# Reading a nanobody interface with caspase-1-A

The target is caspase-1-A from Percomorphaceae, possibly a single domain of it: MAATLMENRTRFVDRCSKEVINQLLDDLLLDGIINDGEKESILEENNSRADKARNLIDVVRMKGDVPSMALINHLQQRDPMLHALLLGL

The starting binder is a nanobody (VHH): QVQLVESGGGSVQAGGSLRLSCAASGYTLSNNTTAWFRQAPGKGDERVAVIFASVGKTNYADSVKGRFTISQDNAKNTVYLQMNSLKPEDTALYYCASLYLTPGGSWEKNWGQGTQVTVSS

Here is the predicted structure of the unmutated complex.
Amino acid sequence: MAATLMENRTRFVDRCSKEVINQLLDDLLLDGIINDGEKESILEENNSRADKARNLIDVVRMKGDVPSMALINHLQQRDPMLHALLLGL
Amino acid sequence: QVQLVESGGGSVQAGGSLRLSCAASGYTLSNNTTAWFRQAPGKGDERVAVIFASVGKTNYADSVKGRFTISQDNAKNTVYLQMNSLKPEDTALYYCASLYLTPGGSWEKNWGQGTQVTVSS
């Protein structure tokens, strides 16, 4: 699943809205996949929506396949059209 | 084994209607995303309709809005495409595809083989 995120990085960055980014960060924090410091870094060190999306997807995919799967699963609820696009539907 | 099987294609005159079926076996469609695609001669694939069963929403290509309706019958594990006011331009191979989460925790895409729709003037 980390490879799926890498292959579709540009689509995620181009399409993921500010609201969905915030929802995904909260979902991943609740999962324990990211901590408060990582969430703050993504939000505070990146001024643009696109840079926040880049940082989010990169942080998660570099943590491995289990965290990458969790992001993909959350996306089904948060943005099902983007979820389908990333999985080739 | 997971499988998608389309049916309901055929020949119809312009202005007519057809209903396509996409029946799934080996997994359930009830919380999954299913889409209808078509491939016309000399053209690439076009996604004409999608149902996001997990959130209860649908989306349509502009070329079919108001004429085509996607729906789902969970008891029959089947997705339908109701096609009304058919035009010769709707002539294509129609096929369905779905996403499914495997027991091992990965997402996979399943494709059907397709059913031919031919609309004559």

Residues are numbered sequentially along each chain, not by an antibody scheme. Every structure and binding effect described here is computed, and none is measured.

The site is mostly helical and extends to the target's C-terminal G88 and L89. In the starting model, binder residues T33, A35, F37, L99 and K109 surround target L89, while binder R47 and K109 hydrogen-bond to the backbone of this tail. CDR2 lies against target Q76, P80 and M81, and W107 in CDR3 reaches target N73, Q76, H83 and L87.

Each variant is made from, and compared with, the best design so far, called the reference.

## The CDR2 and CDR3 surfaces

What does V55T, in the binder's CDR2, do to binding?

It is predicted to be deleterious and is not kept. Valine rests against target P80, whereas threonine only grazes it. The two side chains are similar in size, so exchanging a methyl group for a hydroxyl probably makes a poorer partner for the nonpolar proline ring.

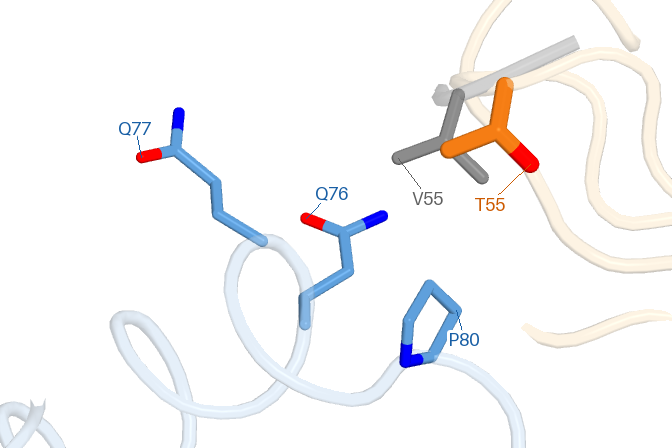
V55T near target Q76, Q77 and P80, with the old side chain gray, the new one orange and target residues blue. Throughout, dashed lines are the polar contacts of just the one model drawn; the text counts only contacts that most of the models share.

How does the binder respond to G105L in CDR3?

The mutation is predicted to be neutral, so the reference stands. Glycine and leucine both make only marginal contact with target M69, which suggests that the added side chain finds little to bury itself against.

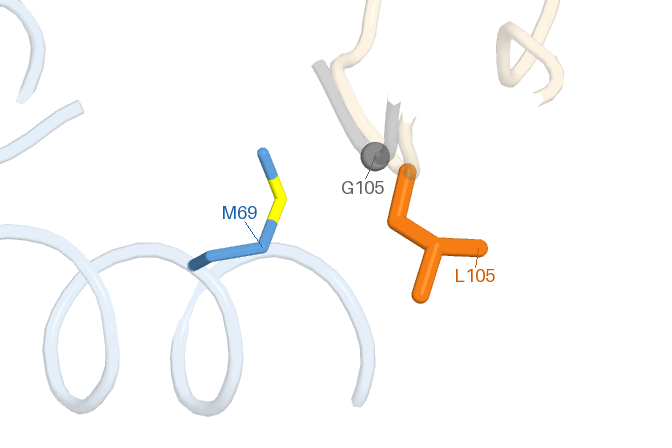
G105L beside target M69.

What happens when F52A in CDR2 joins L99W and S106I in CDR3?

Predicted binding is much weaker. In the reference, binder F52 covers target P80 and M81, binder L99 meets target A84, L87 and L89, and binder S106 skims target M1 and M69. The variant cannot be placed reliably on the target. Removing one ring and crowding in another could both hurt, but their effects are not separated here.

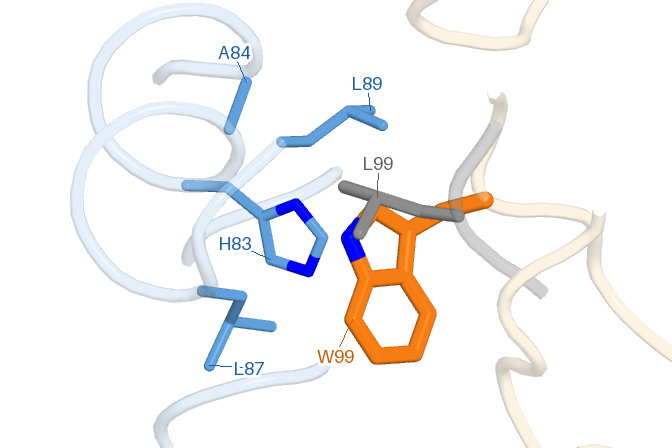
L99W with target H83, A84, L87 and L89.

What about one mutation in each CDR: T33I, A53G and S106L?

Together they are expected to reduce affinity greatly, and no dependable complex emerges. Of the original binder residues, only T33 has a firm contact, with target L89; A53 has no steady partner and S106 is peripheral. Isoleucine might crowd the target's tail, or glycine might loosen CDR2, though neither idea is tested alone.

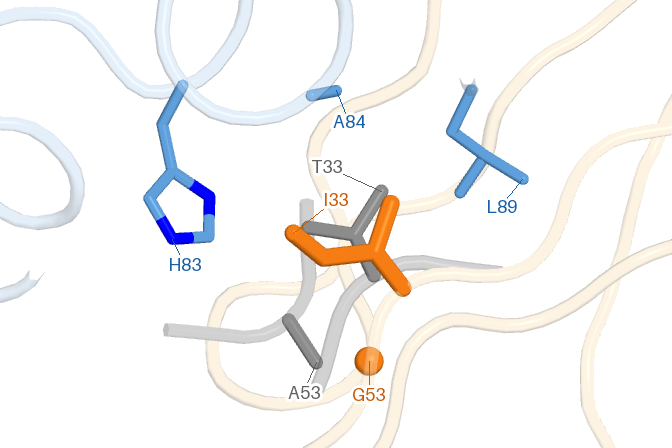
T33I and A53G with target H83, A84 and L89.

How does W107V, in CDR3, compare with the reference?

Predicted binding is weaker. Tryptophan hydrogen-bonds to target N73 and lies against Q76, H83 and L87, while valine meets target M1 and M69 instead. Elsewhere, binder R47, V50 and F52 gain packing, but A35 and L99 lose some, and N31 loses its backbone hydrogen bond to target Q76. Valine seems too short to span the surface that the ring covers.

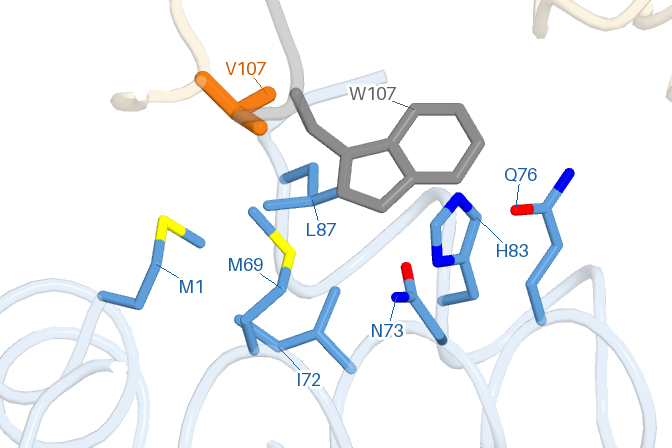
W107V amid target M1, M69, N73, Q76, H83 and L87.

What follows from pairing F52D in CDR2 with S106P in CDR3?

The pair is predicted to be deleterious. Aspartate keeps the contact with target P80 but gives up M81, which binder V50 now touches. Proline only brushes target M69. A charge on a nonpolar patch is a plausible cause, although proline could also constrain the loop unfavorably.

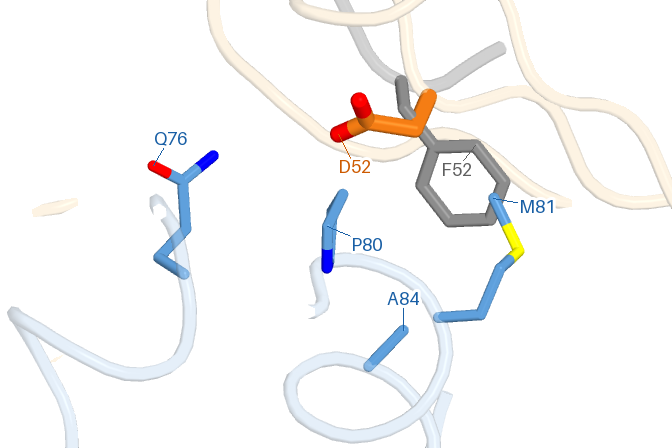
F52D with target Q76, P80, M81 and A84.

And if F52M is combined with A97W, at the base of CDR3?

This variant is expected to reduce affinity sharply, and its binding mode is uncertain. Binder A97 originally just reaches target L89, so tryptophan may take up room that the tail needs. Methionine also removes the aromatic ring from target P80 and M81, and either mutation could contribute.

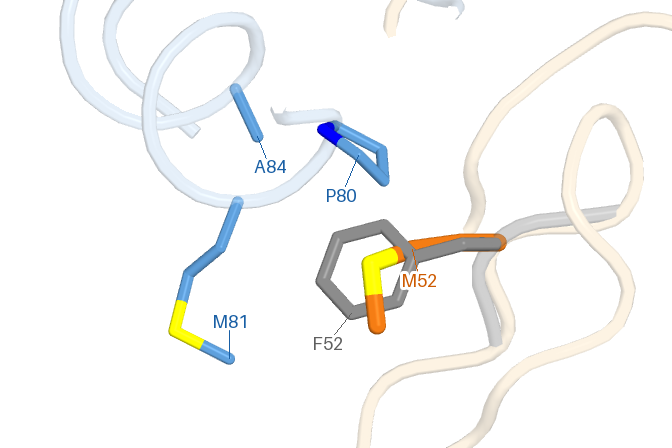
F52M, overlaid on the reference pose, with target P80, M81 and A84.

## The rim of the interface

What is the effect of a long, charged side chain in CDR2, V55R?

It is predicted to be deleterious. Valine's contact with target P80 disappears, and arginine finds no lasting partner. Taken with V55T, this suggests that the position prefers a compact nonpolar group.

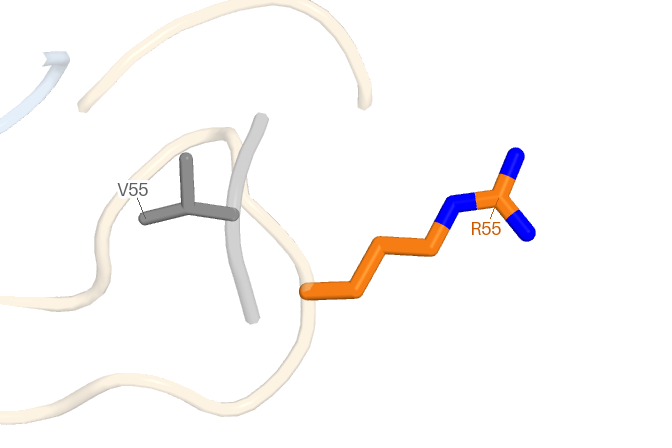
V55R, with the reference binder overlaid on the variant's pose.

Does S106I in CDR3 matter on its own?

Predicted binding is essentially unchanged. Serine lies at the fringe of target M1 and M69, and isoleucine merely grazes M1. The large loss in the earlier variant containing S106I therefore more likely comes from F52A, L99W or both.

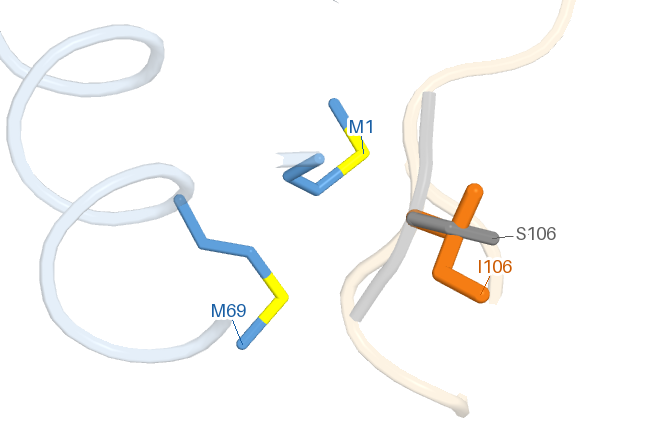
S106I near target M1 and M69.

How does S106K fare at the same position?

It too is predicted to be neutral, and the starting design remains the reference. Lysine does settle against target M1, where serine hardly reaches. A flexible side chain at the rim can apparently add a contact without a net benefit.

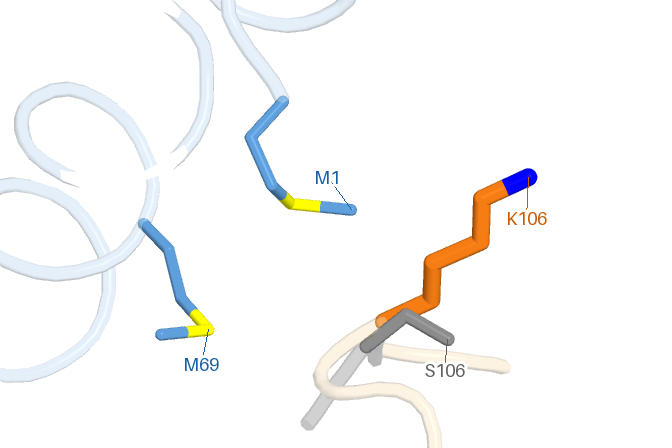
S106K near target M1 and M69.

## Around the target's C-terminal tail

What does the single CDR3 mutation L99F do?

It is predicted to be strongly deleterious. Leucine fits among target A84, L87 and L89, but with phenylalanine no trustworthy arrangement is found. Both are hydrophobic, so shape is the likely issue: a broad, rigid ring may not fit where a branched chain does. The same could apply to L99W.

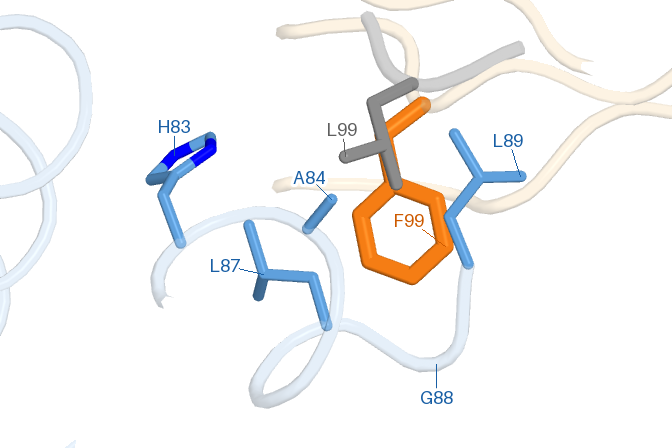
L99F, overlaid on the reference pose, with target H83, A84, L87, G88 and L89.

What comes of N31Y, F52I and A97M, spread across the CDRs?

Predicted binding is far weaker, with no reliable model of the new contacts. In the reference, the backbone of binder N31 hydrogen-bonds to target Q76, binder F52 covers target P80 and M81, and binder A97 borders target L89. Again a ring is lost at 52 while 97 grows, so the cause stays unresolved.

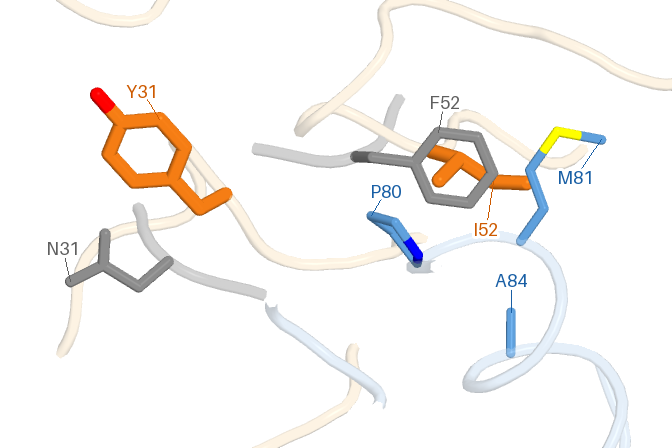
F52I and N31Y with target P80, M81 and A84.

How do two tryptophans, T33W in CDR1 and G105W in CDR3, affect the binder?

They are expected to reduce affinity greatly, and the complex can no longer be modelled with confidence. Binder T33 sits directly against target L89, whereas binder G105 scarcely meets target M69 and tolerates leucine. Crowding at 33 is thus the likelier explanation, consistent with the T33I variant, although position 33 is never mutated alone.

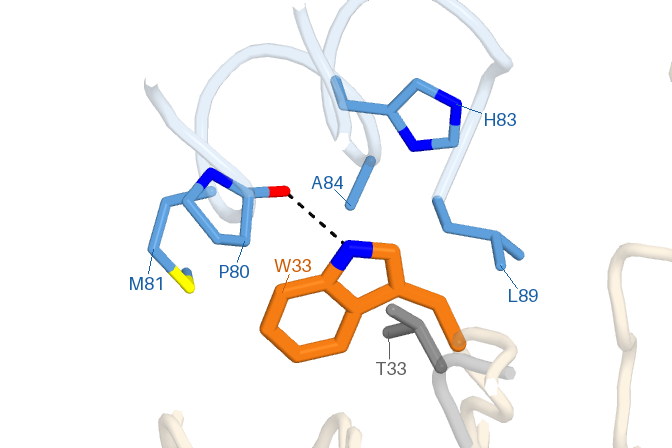
T33W with target P80, M81, H83, A84 and L89.

## The helical face and the target's N-terminus

What does a branched side chain in CDR3, G105I, contribute?

The predicted effect is neutral, and the mutation is not kept. Isoleucine turns glycine's glancing contact with target M69 into packing, and binder W107 also gains contact with that methionine. These contacts do not explain why predicted binding stays level.

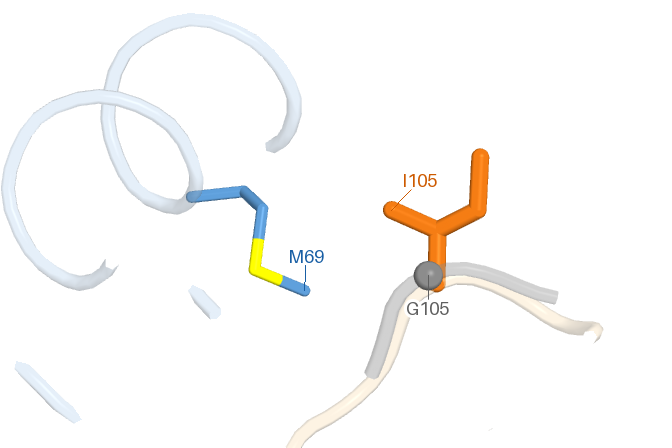
G105I beside target M69.

What happens with N59Y in CDR2?

Predicted binding is stronger, and this variant becomes the reference. Asparagine and tyrosine both lie against target M81, so the partner is unchanged. Aromatic rings pair well with methionine's sulfur and nonpolar carbons, and tyrosine may simply make a better version of the same contact.

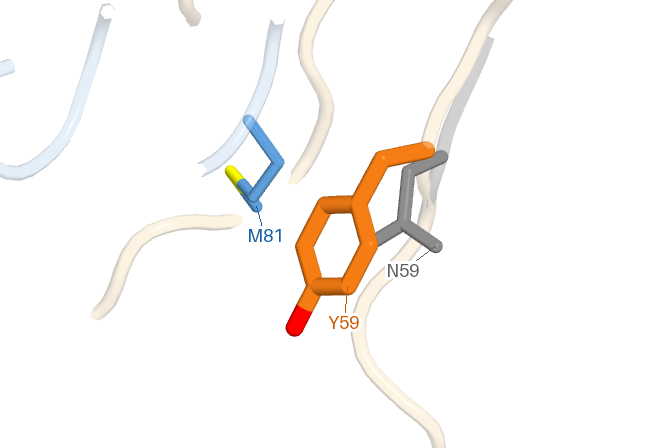
N59Y beside target M81.

With binder Y59 in place, what do F52W in CDR2 and G105L and W107Y in CDR3 do together?

The combination is predicted to be beneficial, and all three mutations pass into the new reference. Binder W52 retains target P80 and M81, extends to Q76 and H83, and hydrogen-bonds to H83 and the backbone of P80. Tryptophan offers a larger ring and an NH group that phenylalanine lacks, which may suit this partly polar patch.

Binder L105 now leans on target D65 and forms a backbone-to-backbone hydrogen bond with target M1. Binder Y107 keeps target M1 and L87 but gives up Q76, H83 and the hydrogen bond to N73. Elsewhere, binder T33 gains target H83 and binder R47 gains packing with target M81 and L89. Binder N31, A35 and V55 lose their respective contacts with target Q76, L89 and P80.

Binder W52 appears to take over surface vacated at 107, so the mutations may depend on each other. G105L alone is predicted to be neutral in the starting design, and no single mutation can claim the gain.

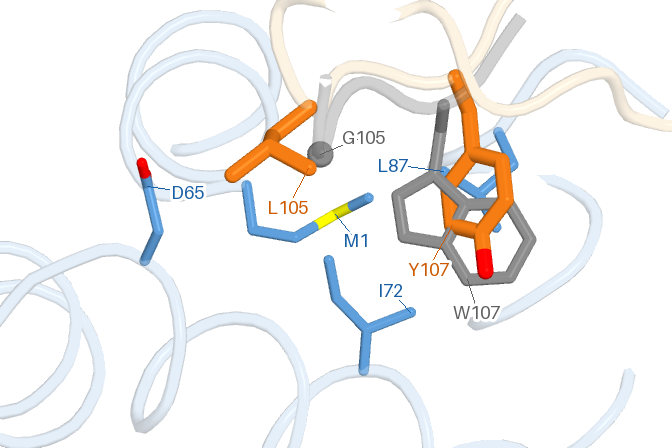
W107Y and G105L with target M1, D65, I72 and L87, the earlier binder overlaid on the variant's pose.

What is the result of adding S54A in CDR2 and L101I in CDR3?

The pair is expected to enhance affinity, and both mutations are kept. Alanine gives up serine's hydrogen bond to target Q76 and hardly meets that residue. Isoleucine rests against target M1, where leucine only skims M1 and M69, and binder Y107 gains contact with target I72. Better nonpolar packing may outweigh the lost bond, but neither mutation is tested alone.

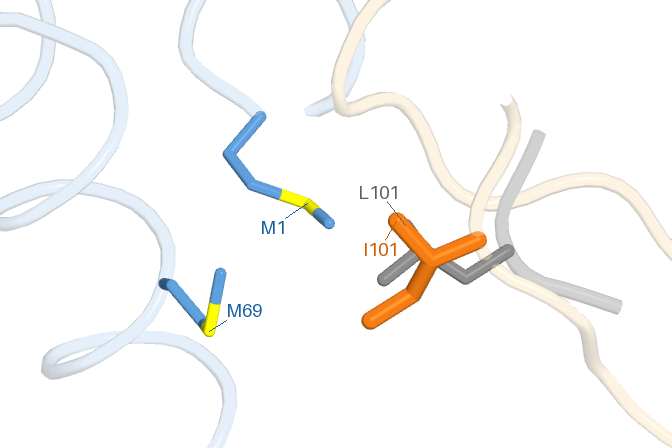
L101I near target M1 and M69.

## The whole interface

The best design carries F52W, S54A, N59Y, L101I, G105L and W107Y. Its modelled interface is confident, and its predicted binding is far stronger than that of the starting nanobody.

Its sequence is: QVQLVESGGGSVQAGGSLRLSCAASGYTLSNNTTAWFRQAPGKGDERVAVIWAAVGKTYYADSVKGRFTISQDNAKNTVYLQMNSLKPEDTALYYCASLYITPGLSYEKNWGQGTQVTVSS

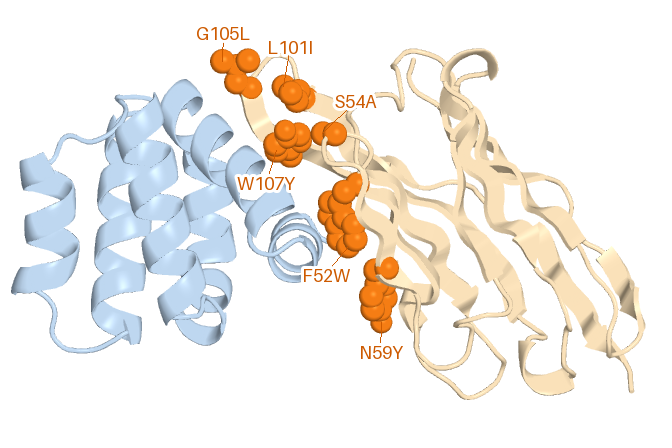
The final complex, with the target pale blue, the binder pale orange and side chains that differ from the start as orange spheres.

The predictions favor a close-fitting pocket for target L89, built from binder T33, F37, R47, L99 and K109, with R47 and K109 hydrogen-bonding to the tail's backbone. Leucine is preferred to phenylalanine at binder 99. Small residues look safest at 33 and 97, although that evidence comes only from combined mutations.

On the helical face, the predictions favor aromatic side chains: binder Y59 against target M81, and binder W52 across target Q76, P80, M81 and H83, in company with binder L105 and Y107. Nonpolar surfaces on binder I101 and Y107 cover target M1, with Y107 also reaching target I72 and L87.

The changes to avoid are extra bulk around the target's tail, polar or charged replacements for binder V55, and loss of the ring at 107 or, less certainly, at 52. Added contacts at binder 105 or 106 alone bring no predicted gain.